An arginine flanked by two glycines marks one edge of the site on our target, an ATP-binding protein from Croceicoccus. It stands where a loop runs into a helix, and around it lies a mostly helical surface that mixes aliphatic side chains with acidic ones. The binder is a nanobody (VHH), numbered sequentially along its chain. Every structure and outcome here comes from computation, with nothing measured.

Target sequence: MPSRSDPFIRVPANLEAVRDLAAWAQGACSDAGVADDIALELELALVEAATNIVVHAMPGDGNADAVGEITCTAHFTADAVRFTLNDDGAPAPAGTFTTATTPADPLAETGRGMAILQLCIDELEYSRANGRNRLELRRRLPAR

Starting nanobody: EVQLVESGGGLVQAGGSLRLSCVASGITIKKSVLAWYRQPPGNERDWVATILRDKTLYADSVKGRFTVSRDNAKNTLYLQMNSLEPEDTATYYCWDYFYDIWGQGTLVTVSS

Predicted starting complex, target first:
């Protein structure tokens, strides 16, 4: 098969545009030959990840448009995929992307989205540098 | 007209067991992402467990004590709760991800 460029999308940082990200992810998975049920799981993971970014990047009262866009790159190999999301919004609160197994305060980890992420992906990594948030989601795929 | 209806709550002694049911209509639970949440008195809803096809994930506070299962023929989601503690006292809700709907809840009270 010919080598492919890493798929890329830029969407506005709002909840409505998360649907565009979802559709793009499904198309990227389909083009990469990912089985439909796995592609659905990856789409769910991206929706939850992107929704968390939008919720935490948006100003509380909507006084300013501090974040313009979210970008996402997908990188497919023979046996894995990595989605990398970037934004220049506010830092995610501590614990936003930790697993539901975090023991410090179980009541503080009330996110339905983290359970979906943990069911759908193998590894999640959040970092902040130079005023930018970066979120990586990695999933092993069945060998061909 | 998607609906989720919880039942099976009640008063139980610490160390006891209960099984909650969530009967769905208007959706097929086999194809959905479903979850159990609970709301302790005076607190916000806390995640308990989520099921996606044959995968289930549990909050640490219930892992090993609670088990989620489905009966696709009855379109019903179950929560089996064992070794109940007073801290498990809450109104329990089932939730559907795709429709973003909640049931009305069923109250579980665990006495010491």
């Amino acid at each position: 098969m010919p080598s492919r460029s890493d798929p890329f999308i830029r969407v506005p940082a709002n909840l409505e545009a998360v649907r565009d990200l979802a559709a793009w992810a499904q198309g990227a998975c389909s083009d990469a030959g990912v089985a439909d049920d796995i592609a659905l799981e990856l789409e769910l993971a991206l929706v939850e990840a992107a929704t968390n970014i939008v919720v935490h990047a948006m100003p509380g009262d909507g006084n300013a448009d501090a974040v313009g866009e979210i970008t996402c790159t997908a990188h497919f190999t023979a046996d894995a995929v990595r989605f990398t999301l970037n934004d220049d919004g506010a830092p995610a609160p501590a614990g936003t992307f930790t697993t539901a197994t975090t023991p410090a305060d179980p009541l503080a980890e009330t996110g339905r989205g983290m359970a979906i992420l943990q069911l759908c992906i193998d590894e999640l990594e959040y970092s902040r540098a130079n005023g930018r948030n970066r979120l990586e989601l990695r999933r092993r795929l069945p060998a061909r | 007209e998607v609906q989720l209806v919880e039942s099976g709550g009640g008063l139980v002694q610490a160390g006891g067991s209960l099984r909650l049911s969530c009967v769905a209509s208007g959706i097929t639970i086999k194809k959905s992402v479903l979850a159990w949440y609970r709301q302790p008195p005076g607190n916000e809803r806390d995640w308990v467990a989520t099921i996606l096809r044959d995968k289930t994930l549990y909050a640490d506070s219930v892992k090993g004590r609670f088990t989620v299962s489905r009966d696709n023929a009855k379109n019903t989601l179950y929560l089996q709760m064992n070794s109940l503690e007073p801290e498990d006292t809450a109104t329990y809700y089932c939730w559907d991800y795709f429709y973003d709907i909640w049931g009305q809840g069923t109250l579980v009270t665990v006495s010491s």

The starting design has no reliable predicted placement on the target. It is our first working design, the name we give to the best design so far, and each trial makes replacements in it.

## Trial 1: positions 57 and 97

Relative to the working design, L57Y in CDR2 with Y97K in CDR3 is predicted to disfavor complex formation. One replacement adds a bulky ring, and the other trades a ring for a flexible, positive side chain. Neither design docks convincingly, so contacts cannot explain the loss, and we keep the starting sequence.

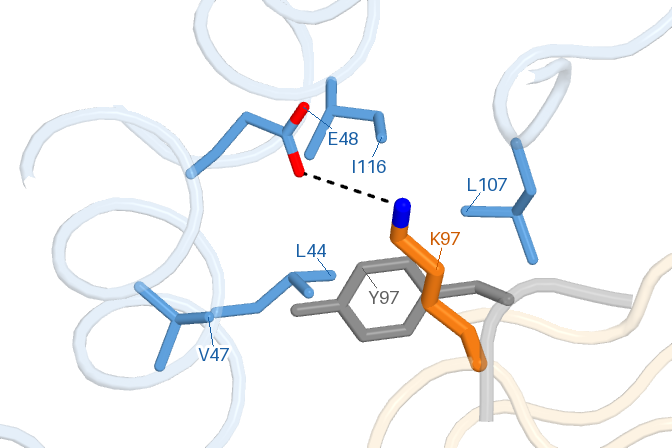
Y97K is shown near target Leu44, Val47, Glu48, Leu107 and Ile116, with the old side chain gray, the new one orange and target residues blue. In every panel, a dashed line is a polar contact in that particular model; the text follows the consensus of the predictions, so the two can differ.

## Trial 2: positions 57 and 98

With L57A and F98S included, the binder is expected to track the working design closely. Both remove hydrophobic bulk, from CDR2 and CDR3 respectively, and the placement stays uncertain. A tie can mean two harmless changes or two that cancel. Neither is carried forward.

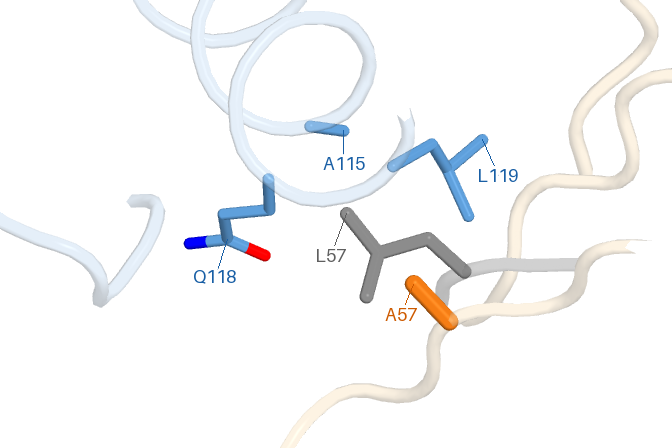
L57A is shown with target Ala115, Gln118 and Leu119.

## Trial 3: positions 57 and 97

Given L57M and Y97W, we would expect diminished binding. Methionine is longer and more flexible than leucine, and tryptophan is larger than tyrosine. With still no trustworthy pose, we cannot tie the loss to a contact, and both are dropped.

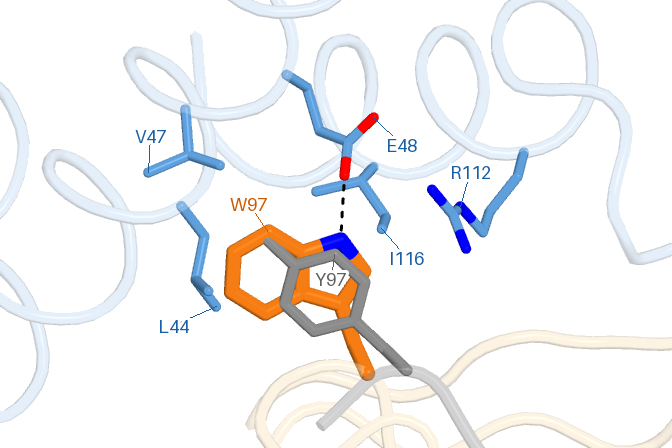
Y97W is shown with target Leu44, Val47, Glu48, Arg112 and Ile116.

## Trial 4: position 57

When L57A is introduced alone, the predicted complex is tighter. A credible pose now appears, with binder Ala57 resting against target Leu119. A plausible inference is that a methyl group lets CDR2 approach this helix more closely than leucine does.

The result also sheds light on trial 2, where adding F98S cancels this gain. Binder Phe98 lies against target Leu40 and Leu44 in the new pose, a nonpolar surface that serine would cover poorly. L57A enters the working design.

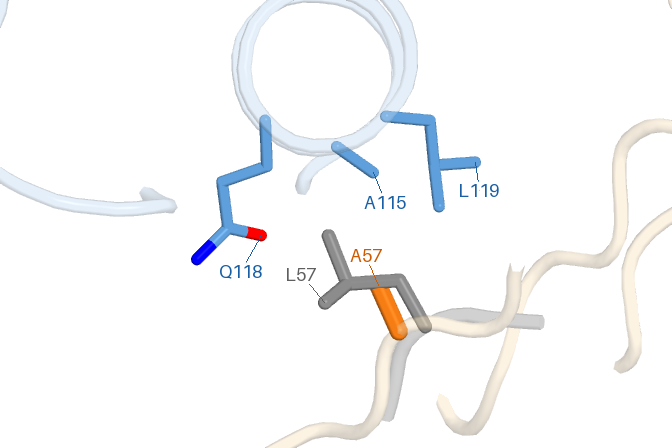
L57A is shown beside target Ala115, Gln118 and Leu119.

## Trial 5: positions 31 and 34

The predicted outcome of K31Y and L34Y, both in CDR1, is a loss of target engagement. Beforehand, binder Lys31 only grazes target Leu40, and binder Leu34 makes no lasting contact. With the tyrosines, the pose becomes unreliable. The old contacts do not explain this, though a larger ring might disturb the nanobody's own packing. We keep neither.

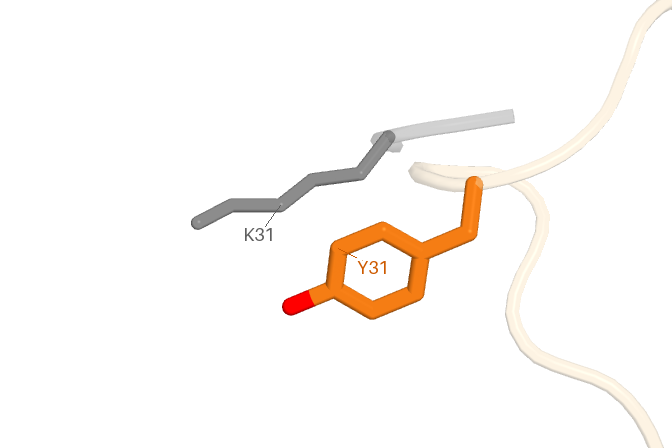
K31Y is shown with no target residue close enough to be drawn.

## Trial 6: positions 31 and 98

Think of K31Y with F98D as a large downgrade to predicted binding. Binder Lys31 has little contact to lose, but binder Phe98 covers target Leu40 and Leu44, and the variant has no dependable pose. Aspartate would put a negative charge against those leucines, on a helix already rich in acids. That probably contributes, although K31Y may share the blame. Both are discarded.

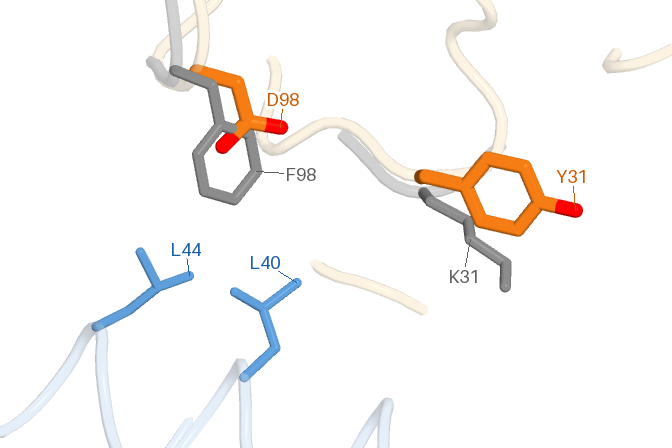
F98D and K31Y are shown with target Leu40 and Leu44, the variant laid onto the earlier design's pose.

## Trial 7: positions 31 and 57

Relative to the working design, K31Y with A57E seems to disfavor the modelled complex. The pose again becomes uncertain, taking with it the contact between binder Ala57 and target Leu119. Glutamate is longer and charged, so it looks a poor match for a close hydrophobic contact. With K31Y also present, we cannot separate their effects, and the working design stands.

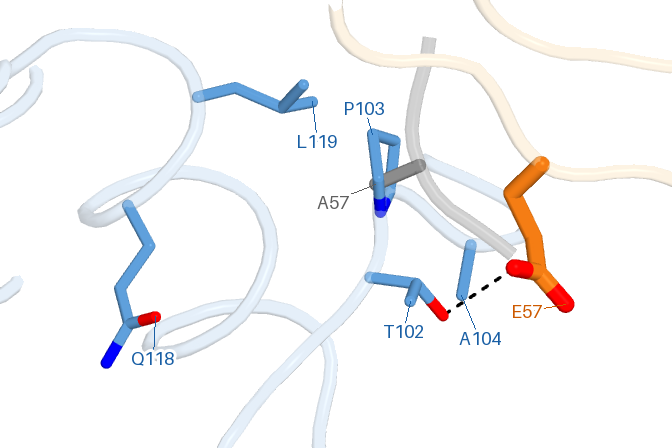
A57E is shown with target Thr102, Pro103, Ala104, Gln118 and Leu119.

## Trial 8: position 55

As long as K55G is included, the binder is predicted to underperform the working design. Binder Lys55, in CDR2, forms a salt bridge with target Glu41, hydrogen-bonds to the backbone of target Leu119 and packs against that leucine. It thus links the two helices, despite lying near the like charge of target Arg139.

Glycine removes the side chain and loosens the backbone, and no convincing pose remains. This single replacement suggests that the lysine's contacts outweigh any repulsion. Lys55 stays.

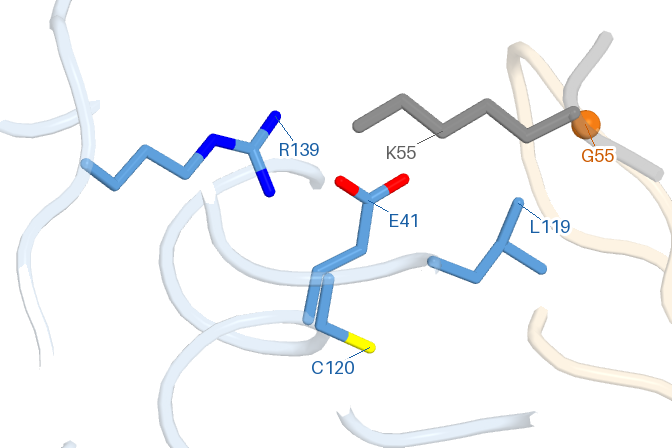
K55G is shown with target Glu41, Leu119, Cys120 and Arg139.

## Trial 9: positions 55 and 97

Given K55L and Y97H, we would expect greatly diminished binding. Leucine at binder position 55 could offer packing, but it cannot replace the salt bridge to target Glu41 or donate a side-chain hydrogen bond. Binder Tyr97 packs against target Leu44 and Glu48 and hydrogen-bonds to the latter, while histidine is smaller and more polar. The variant cannot be placed reliably. Either replacement could be responsible, and both are dropped.

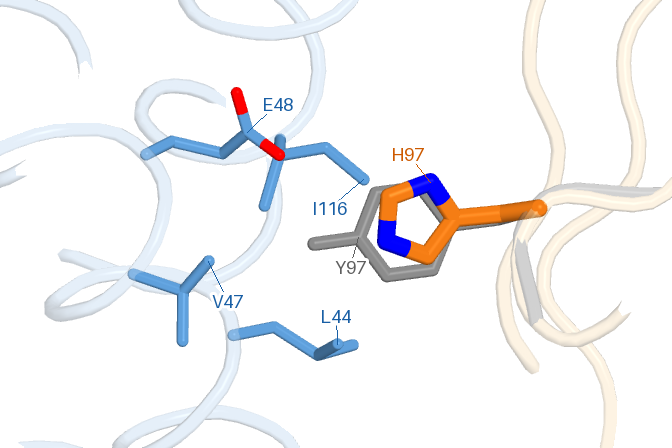
Y97H is shown with target Leu44, Val47, Glu48 and Ile116, the variant laid onto the earlier design's pose.

## Trial 10: positions 50 and 53

When T50I and R53H are introduced in CDR2, the modelled complex is tighter. The pose shifts: binder Thr50 touches target Leu119, whereas Ile50 meets target Ile116, a natural hydrophobic partner. Binder Arg53 forms salt bridges with target Asp37 and Glu41 but sits near target Arg139. His53 packs against both acids and hydrogen-bonds to Glu41, without that close pairing of like charges.

Elsewhere, binder Val33 leaves target Ile116, and binder Asp100 loses its salt bridge with target Arg112. Notice that the prediction improves while salt bridges disappear, perhaps because the surfaces fit better. The credit belongs to the pair, and both are carried forward.

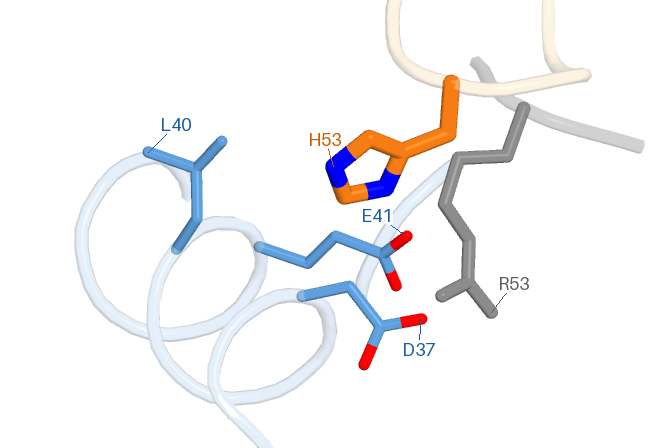
R53H is shown with target Asp37, Leu40 and Glu41.

## Trial 11: positions 97 and 98

The predicted outcome of Y97W and F98I for target engagement is an improvement. In the shifted pose, binder Tyr97 packs only against target Leu44. Trp97 spreads across target Leu40, Glu43, Leu44 and Val47, and binder Ile98 keeps the contact that phenylalanine makes with Leu40. Binder Leu52 loses its hold on target Leu44.

A broad ring and a branched aliphatic side chain both suit this leucine-rich face. Y97W also belongs to the losing pair of trial 3, so the surrounding sequence appears to matter. Both replacements join the working design.

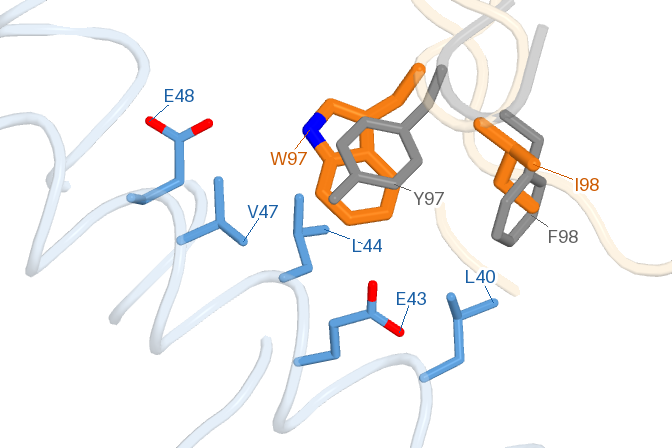
Y97W and F98I are shown with target Leu40, Glu43, Leu44, Val47 and Glu48.

## Trial 12: positions 56 and 57

Think of T56L with A57V as a downgrade to predicted binding. Binder residue 56 only brushes target Leu119, before and after. Val57 keeps the contact with Leu119 and adds target Ala115. Elsewhere, binder Ile50 reaches target Arg112, binder His53 reaches target Leu40, and binder Asp60 hydrogen-bonds to the backbone of target Thr110.

These added contacts do not explain a loss. Crowding at position 57 would fit alanine's advantage over leucine, but valine is not tested alone. We keep neither replacement.

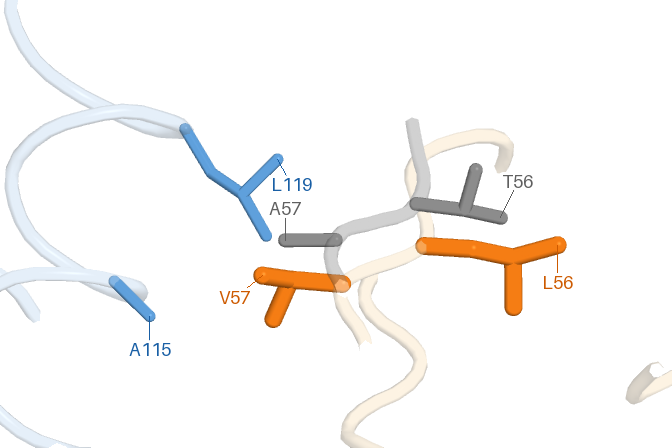
A57V and T56L are shown with target Ala115 and Leu119.

## Trial 13: position 97

Relative to the working design, W97Y seems to leave predicted complex formation about the same. Binder Tyr97 still covers target Leu40, Glu43 and Leu44, giving up Val47 but adding a hydrogen bond to Glu43. Binder Asp60 gains a hydrogen bond to the backbone of target Thr110, while binder Ile98 slips off target Leu40.

Either large aromatic ring therefore appears to serve. This variant differs from the trial 10 design only by F98I, which suggests that isoleucine supplies much of the gain in trial 11, though its contacts do not show how. The working design retains Trp97.

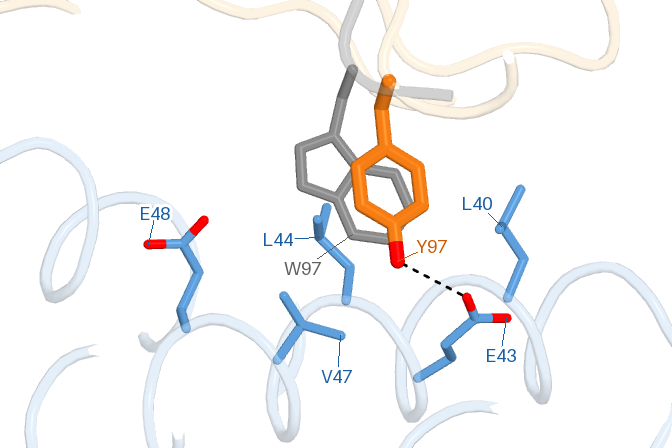
W97Y is shown with target Leu40, Glu43, Leu44, Val47 and Glu48.

## Trial 14: positions 31 and 53

With K31Y and H53R included, the binder is expected to fall far short of the working design. Binder Tyr31 makes no lasting target contact. Binder Arg53 forms a salt bridge with target Asp37 but lacks histidine's packing and hydrogen bond with target Glu41, and binder Ile98 loses target Leu40.

Losing Glu41 may matter more than gaining a charge pair. However, every variant containing K31Y has fared worse, so arginine cannot take the blame alone. Both are dropped.

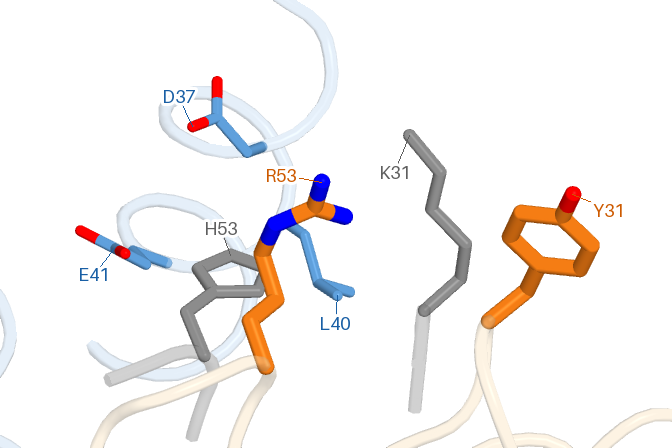
H53R and K31Y are shown with target Asp37, Leu40 and Glu41.

## Trial 15: positions 52 and 56

Given L52V and T56I, we would expect improved binding. Binder Leu52 touches only target Glu41, while the shorter Val52 meets both Glu41 and Leu44. Binder Ile56, like the threonine it replaces, only skims target Leu119, and binder His53 gains contact with target Leu40.

The contacts suggest that valine lets CDR2 settle more snugly against the helix, but neither replacement is isolated. Both are carried forward.

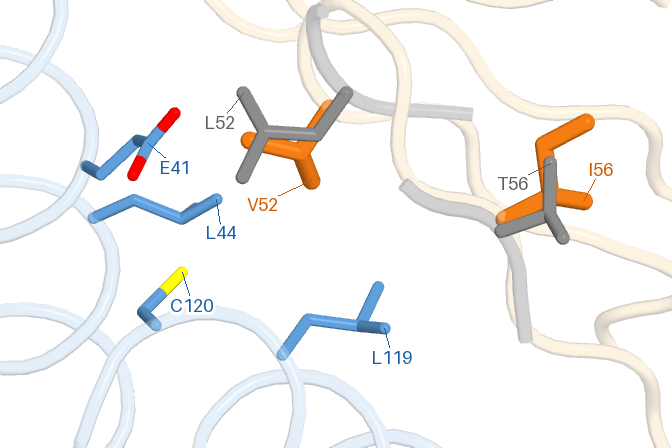
L52V and T56I are shown with target Glu41, Leu44, Leu119 and Cys120.

## What this target wants

The design from trial 15 is the best overall, carrying T50I, L52V, R53H, T56I, L57A, Y97W and F98I. It is predicted to bind far better than the start, and its interface is modelled with confidence.

Final nanobody: EVQLVESGGGLVQAGGSLRLSCVASGITIKKSVLAWYRQPPGNERDWVAIIVHDKIAYADSVKGRFTVSRDNAKNTLYLQMNSLEPEDTATYYCWDWIYDIWGQGTLVTVSS

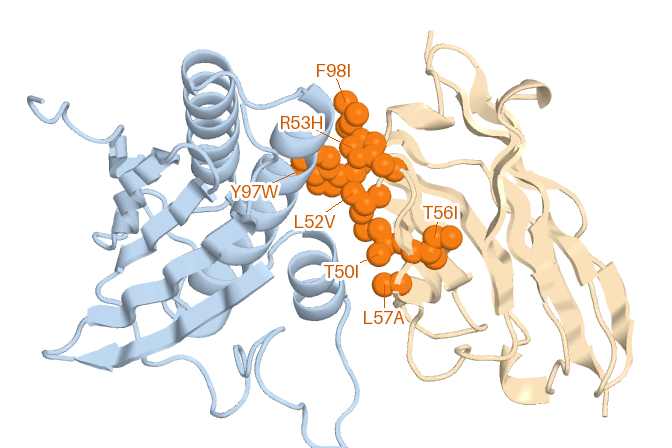
The whole final complex is shown with the target pale blue, the binder pale orange and the side chains that differ from the start as orange spheres.

The predictions favor hydrophobic cover for target Leu40 and Leu44. The binder supplies it with a large aromatic at 97, either tryptophan or tyrosine, together with Ile98, Val33 and Val52. At the acidic edge, they favor a hydrogen-bonding histidine at binder position 53 and a lysine at 55, both engaging target Glu41. The lysine also reaches the backbone of target Leu119.

On the other helix, the favored design sets a small alanine at binder position 57 against target Leu119, and Ile50 against target Ile116. The nanobody framework completes the interface, although no trial tests these positions. Binder Tyr37 hydrogen-bonds to target Arg112, binder Trp47 lies across target Gly111, Arg112 and Ala115, and binder Asp60 contacts target Glu109 and the backbone of Thr110.

The predictions argue against removing binder Lys55, restoring leucine at 57 or putting a small polar side chain at 98. Other large or charged residues at 57, lysine or histidine at 97, and tyrosine at 31 also look unfavorable, though each is tested only in combination. Overall, the predictions favor close hydrophobic fit and well-placed polar partners for target Glu41, while extra contacts or salt bridges alone do not reliably help.